Designing a minibinder against signal peptidase I

The binder covers a largely helical, hydrophobic surface of signal peptidase I from Sporolactobacillus, edged by loops and basic side chains. The starting design has 76 residues and meets this surface with two helices. All structures and outcomes here are computed, and none has been tested by experiment.

Target: MRAEKRDFLEKKMGPAIRGRLERHGQIILTASGQSMFPYIRQNDLCTFSSLKDDSDLKKGNIVLYQHQSGRLIAHRLLAKTVDARARACYVIKGDSNILPDSPVYPDQLLGILTDIRMISHRIRFSHFFDRTWSRLILGLPILSWTVHKYLGLRRRAAGLLQITQEKS

Starting binder: MKNKKELLEVILAFIFLFLKLMEEFEEKIEKVLKNPKNKEERYELLEKVTQKNEKAMDELFLIFMKLMDKLEEEEK

The two are predicted to dock like this:
């Protein structure tokens, strides 16, 4: 499926996801992209639960939100804060990203990650692993940088393979 | 506490091995690009290097998760 068609479908999915969370309290979505690598991998099944209020949100939780472009993003909560206009917002970042996302506002939040099923390994993370990984990512920015650089190497290698195929 | 020392050792080993595997991947990519082989042979080498590295990284992460599981069991 081409990226344009996928982006269009994502914009339509926001209202549907909101409705499902309101009716059923949770939704299971298939992970795509690498921004939470290696914690969430491509094709992992992620369960997001509805949020009643932000008192249930804690530093290190992973939240599902809808970006202004319409894209659905699941990234890690770093902080609850206020912007320059005193509006409540959230500082949220992908584990493999160097910089936080643009500020996320309460009306963009859809849910909180409550379960991951790794399709490739059928493994559930222990509570000890979840807490430790969260603390490392939040406390050691160089870890995010290292993961980011590694993914860059993978993208460079993939690009070289694609160029070689096109010229042959 | 005994488990704190083991936890730190596991974390440091994971970080060290991650960095080592990343360095080796970059070195192997550069060796493939400098190799005076034809395009088809370079493609095959690059694909093999990439797949082998991805497998090794996946295994490293699984080992890290298993060691964390073991440490959690020892806390009980």
């Amino acid at each position: 499926m081409r990226a344009e068609k996928r982006d269009f479908l994502e914009k339509k999915m926001g209202p549907a996801i909101r409705g499902r969370l309101e009716r059923h309290g949770q939704i299971i979505l298939t992970a795509s992209g690498q921004s939470m690598f290696p914690y969430i991998r491509q094709n992992d099944l992620c369960t997001f639960s509805s949020l009643k209020d932000d008192s249930d949100l804690k530093k290190g939780n992973i939240v599902l939100y809808q970006h202004q472009s319409g894209r659905l993003i699941a990234h890690r909560l770093l902080a609850k804060t206020v912007d320059a206009r005193a509006r409540a917002c959230y500082v949220i970042k992908g584990d493999s990203n160097i910089l936080p996302d643009s500020p996320v506002y309460p009306d963009q939040l859809l849910g909180i990650l409550t379960d991951i099923r790794m399709i490739s390994h059928r493994i559930r993370f222990s509570h000890f692993f979840d807490r430790t990984w969260s603390r490392l990512i939040l406390g050691l920015p160089i870890l995010s940088w290292t993961v980011h650089k590694y993914l860059g190497l993978r993208r460079r290698a993939a690009g070289l393979l694609q160029i070689t195929q096109e010229k042959s | 506490m005994k488990n704190k020392k083991e936890l730190l050792e596991v974390i440091l080993a994971f970080i060290f091995l991650f960095l080592k595997l990343m360095e080796e991947f970059e070195e192997k990519i550069e060796k493939v690009l400098k190799n005076p082989k034809n395009k088809e042979e370079r493609y095959e080498l690059l694909e093999k290097v990439t797949q082998k590295n991805e497998k090794a990284m996946d295994e490293l992460f699984l080992i890290f998760m298993k060691l964390m599981d073991k440490l959690e069991e020892e806390e009980k």

Each candidate makes its swaps in the incumbent, the best binder so far, and is judged against it.

1. Are Leu19Asn and Glu26Tyr, in helix 1, favourable for binding? Result: they look neutral in the prediction. Asn19 only grazes target Thr146, which leucine lay against, while Tyr26 keeps glutamate's contact with target Leu153. The starting design stays the incumbent.

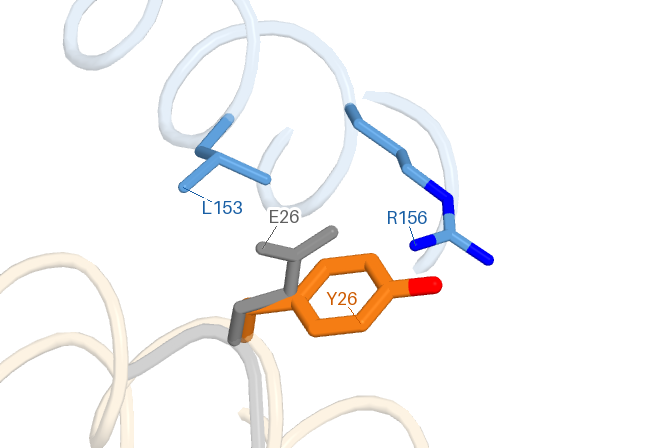
Glu26Tyr beside target Leu153 and Arg156, with the old side chain gray, the new one orange and target residues blue. These views use one predicted model apiece and draw its polar contacts as dashes; the discussion ignores those that don't recur across predictions.

2. Do Leu46Arg and Leu62Gln, in helix 2, raise, lower or preserve binding? Result: they lower predicted binding sharply. Arg46 hydrogen-bonds to the backbone of target Ala157 but gives up Leu160, and Gln62 shifts from target His121 to Ile123. Binder Tyr43 also loses its hydrogen bond to target Gln165. Burying polar groups may be costly, though neither swap is isolated.

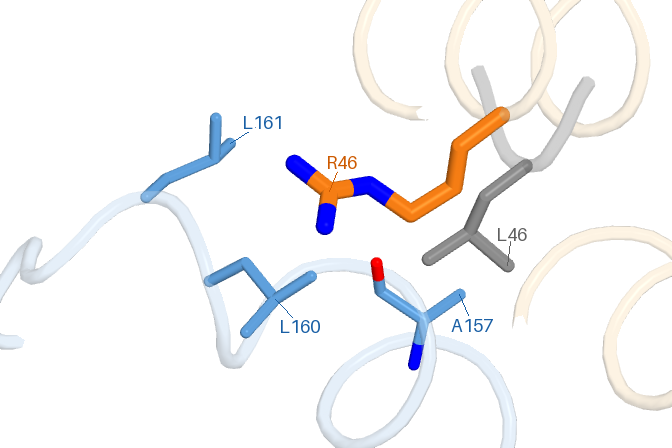
Leu46Arg with target Ala157, Leu160 and Leu161.

3. Do Leu19Phe and Glu26Asp make the binder stick better? Result: no, modelled binding stays roughly where it was. Phe19 adds target Ile142 to its Thr146 contact, and the shorter Asp26 still reaches target Leu153. Both positions seem tolerant.

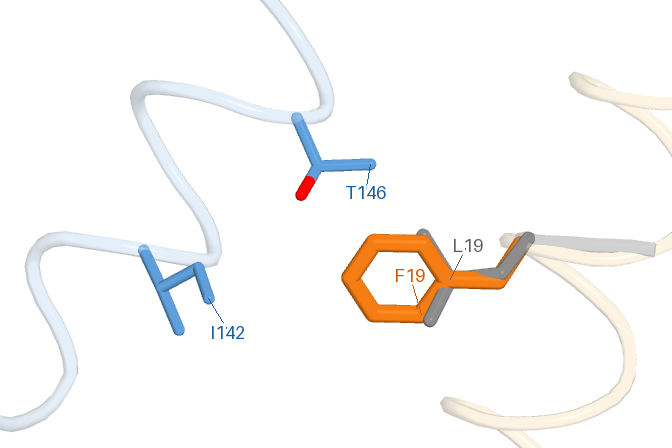
Leu19Phe with target Ile142 and Thr146.

4. Is Glu30Asn, in helix 1, favourable or unfavourable? Result: neither, by the prediction. Glu30 has no lasting partner, whereas asparagine hydrogen-bonds to target Arg156. An exposed bond like this probably gains little over bonding to water.

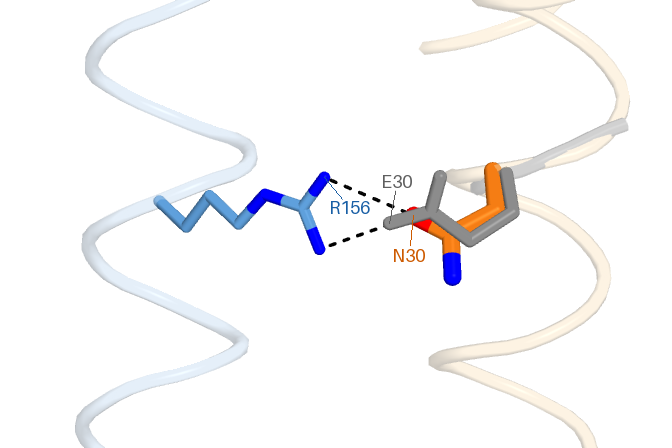
Glu30Asn with target Arg156.

5. What does Thr50Met, in helix 2, do to binding? Result: it preserves predicted binding. Threonine just brushes target Ala157, while the longer methionine rests against Ala157 and Ala158. The added contact does not displace the incumbent.

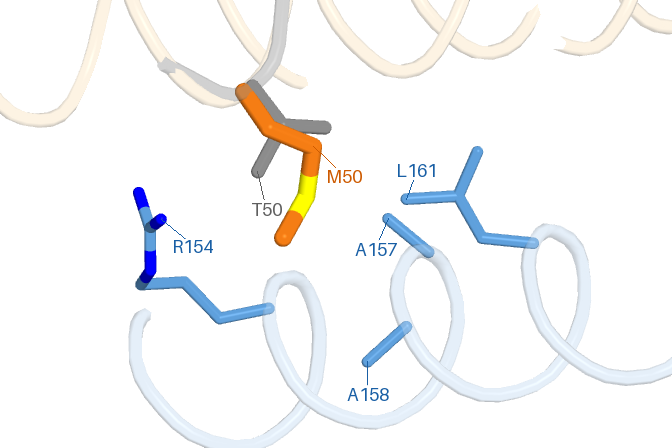
Thr50Met with target Arg154, Ala157, Ala158 and Leu161.

6. Do Lys39Asn and Phe61Leu, in helix 2, tighten the hold? Result: no, they make predicted binding far worse. Position 39 only skims target Thr164 and Lys167 either way. Leu61 keeps target Pro38 but loses Phe125 and Phe129, so the missing aromatic ring is the likelier cause.

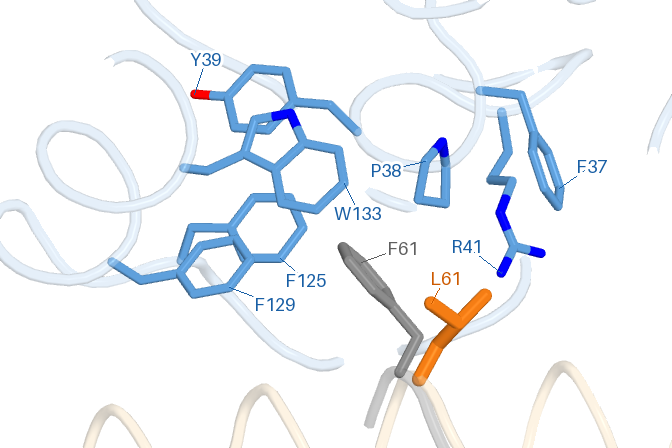
Phe61Leu among target Phe37, Pro38, Tyr39, Arg41, Phe125, Phe129 and Trp133.

7. Are Leu33Asn in helix 1 and Met65Glu in helix 2 favourable? Result: they are predicted to be unfavourable. Asn33 largely lets go of target Leu160. Methionine lies against target Met118, Phe125 and Phe129, of which glutamate keeps only Phe129. Both swaps make a greasy contact polar, and either could be responsible.

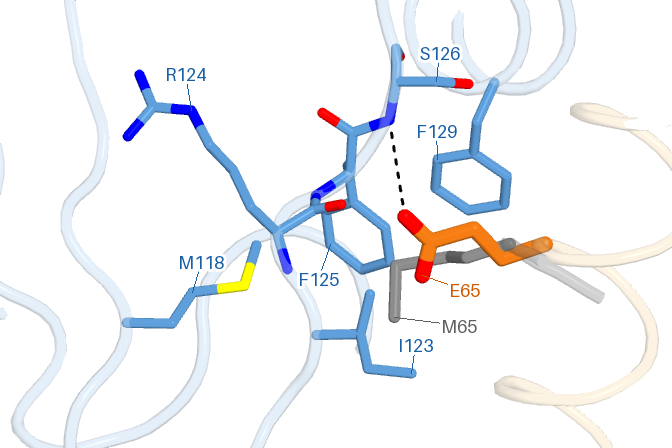
Met65Glu with target Met118, Ile123, Arg124, Phe125, Ser126 and Phe129.

8. Do Phe61Met and Met65Trp raise or lower binding? Result: they lower it in the model. Met61, like leucine, retains only target Pro38. Trp65 meets target Ile123 and Phe129 but loses Met118 and Phe125. A ring at 65 apparently cannot stand in for one at 61.

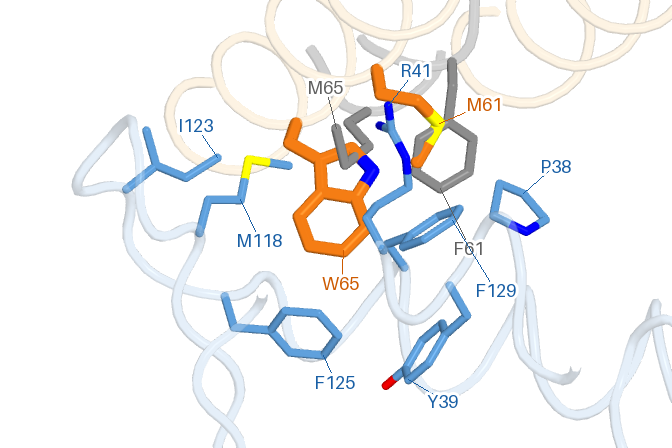
Met65Trp and Phe61Met with target Pro38, Tyr39, Arg41, Met118, Ile123, Phe125 and Phe129.

9. Does Phe18Leu, in helix 1, help the binder stick? Result: no, predicted binding gets worse. Phenylalanine spans target Thr146, Val147 and Tyr150, while leucine reaches only Thr146.

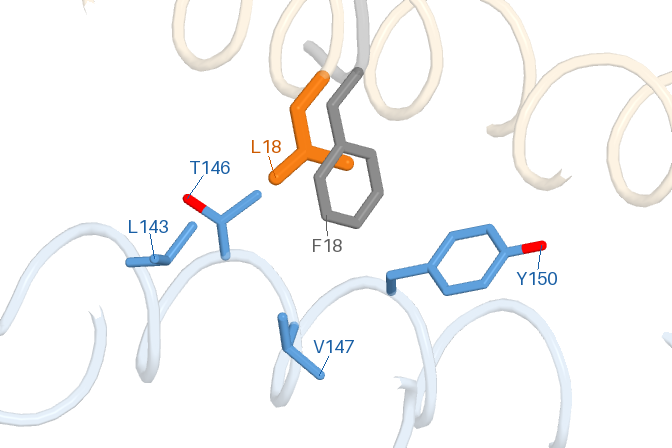
Phe18Leu with target Leu143, Thr146, Val147 and Tyr150.

10. Is Phe18Met favourable or unfavourable? Result: it looks neutral in the model. Methionine also keeps only target Thr146, so the contacts do not explain why it fares better than leucine. The ring evidently is not essential, but the incumbent keeps it.

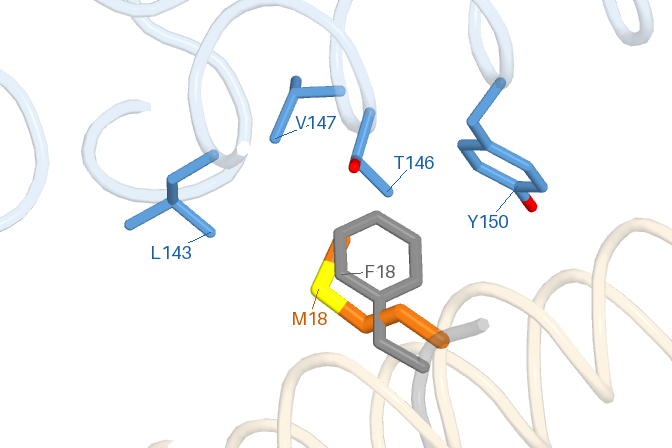
Phe18Met with target Leu143, Thr146, Val147 and Tyr150.

11. Does Phe61Trp raise, lower or preserve binding? Result: it raises predicted binding. Tryptophan retains target Pro38, Phe125 and Phe129 and adds Tyr39 and Trp133. Binder Phe64 now meets target Trp133 too. The larger ring probably fills this aromatic pocket better, consistent with the setbacks involving leucine and methionine here. This candidate becomes the incumbent.

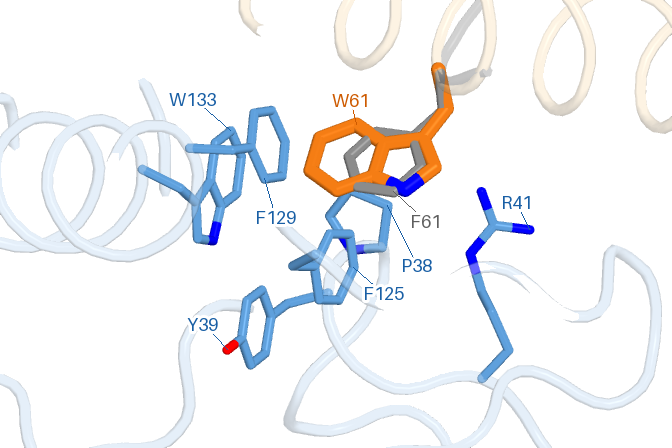
Phe61Trp with target Pro38, Tyr39, Arg41, Phe125, Phe129 and Trp133.

12. Do Phe14His in helix 1 and Asp58Thr in helix 2 improve the grip? Result: no, modelled binding weakens. His14 loses phenylalanine's contact with target Trp133, and Thr58 reduces a salt bridge with target Arg41 to a hydrogen bond. Either loss could matter.

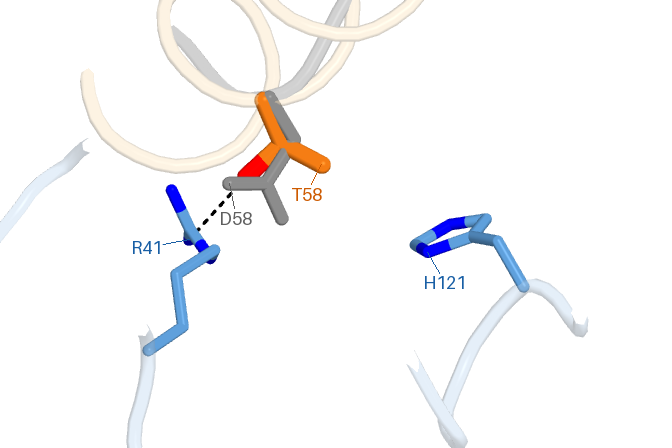
Asp58Thr with target Arg41 and His121.

13. Is Met65Asp favourable for binding? Result: the prediction is strongly unfavourable. Aspartate loses target Met118, stays beside Phe125 and Phe129, and hydrogen-bonds to Ser126. Those bonds probably cannot repay the cost of stripping water from a charge among aromatic rings, which would also fit the glutamate result.

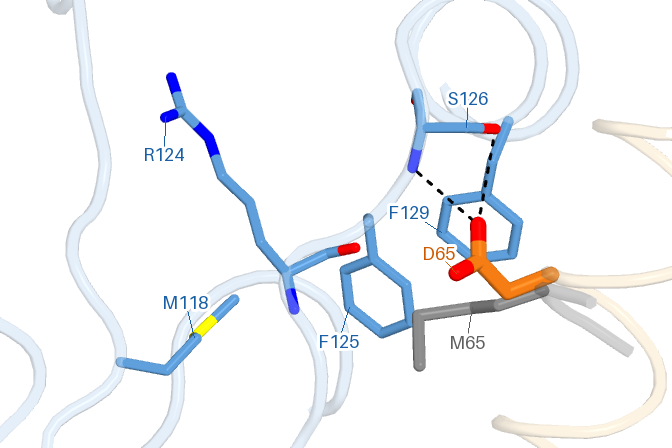
Met65Asp with target Met118, Arg124, Phe125, Ser126 and Phe129.

14. What do Ile15Tyr, in helix 1, and Met65Val do to binding? Result: they raise it in the prediction. Isoleucine hardly reaches target Leu140, whereas tyrosine lies against target Leu143 and Thr146 and hydrogen-bonds to the latter. Val65 trades target Met118 for Ile123 and keeps Phe125 and Phe129, preserving nonpolar contact. The credit cannot be divided, and both swaps join Trp61 in the new incumbent.

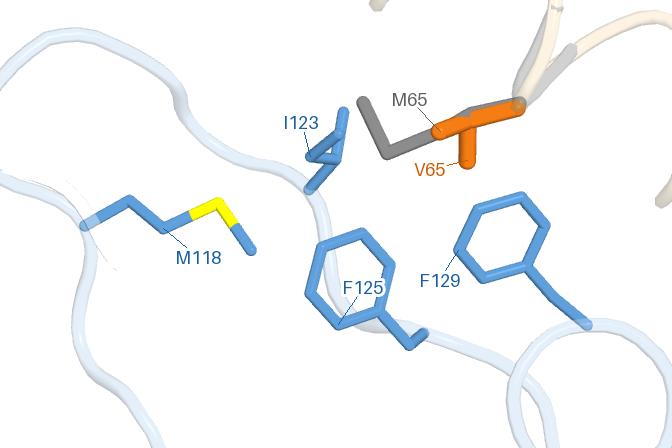
Met65Val with target Met118, Ile123, Phe125 and Phe129.

15. Do Asp69Asn and Glu72Tyr, in helix 2, make the binder stick better? Result: no, expected binding stays about the same. Asn69 keeps aspartate's hydrogen bond to target Ser126 and adds one to the Arg124 backbone. Tyr72 rests on target Phe128, as glutamate does. Neither swap is kept.

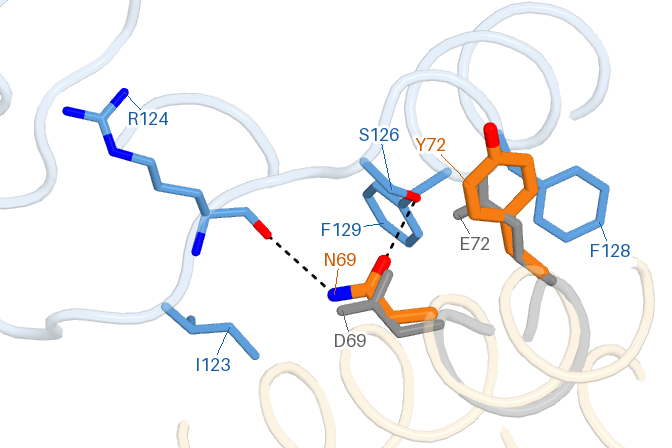
Asp69Asn and Glu72Tyr with target Ile123, Arg124, Ser126, Phe128 and Phe129.

The best design is candidate 14, carrying Ile15Tyr, Phe61Trp and Met65Val. It is predicted to bind far better than the start, with a confidently modelled interface.

Final binder: MKNKKELLEVILAFYFLFLKLMEEFEEKIEKVLKNPKNKEERYELLEKVTQKNEKAMDELWLIFVKLMDKLEEEEK

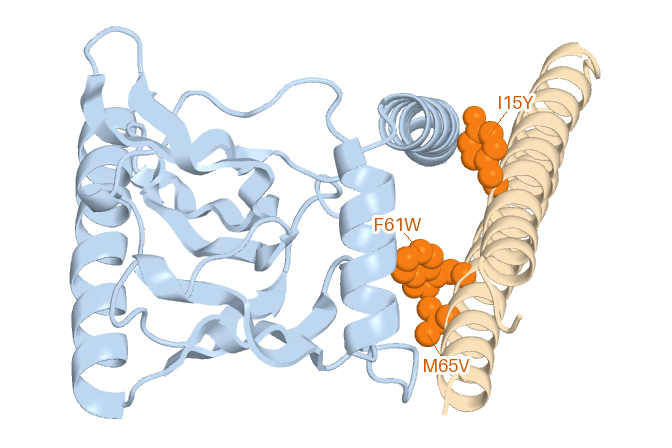
The final complex, with the target pale blue, the binder pale orange and side chains that differ from the start as orange spheres.

So what does this target want? The predictions favor a large aromatic at binder position 61, with tryptophan the best tried, in the pocket formed by target Pro38, Tyr39, Phe125, Phe129 and Trp133. Next to it, position 65 suits a nonpolar side chain such as valine or methionine. Along the target helix bearing Thr146, they favor phenylalanine or methionine at binder position 18 and, on evidence shared with Val65, tyrosine at 15.

Paired swaps suggest, less firmly, keeping binder Phe14, Leu33, Leu46 and Leu62 hydrophobic and keeping Asp58 opposite target Arg41. Binder positions 19, 26, 30, 50, 69 and 72 tolerate the swaps tried, and extra contacts there bring no clear predicted gain. The changes to avoid are an acid at 65, a smaller nonaromatic side chain at 61, leucine at 18, and trading hydrophobic contact for a hydrogen bond.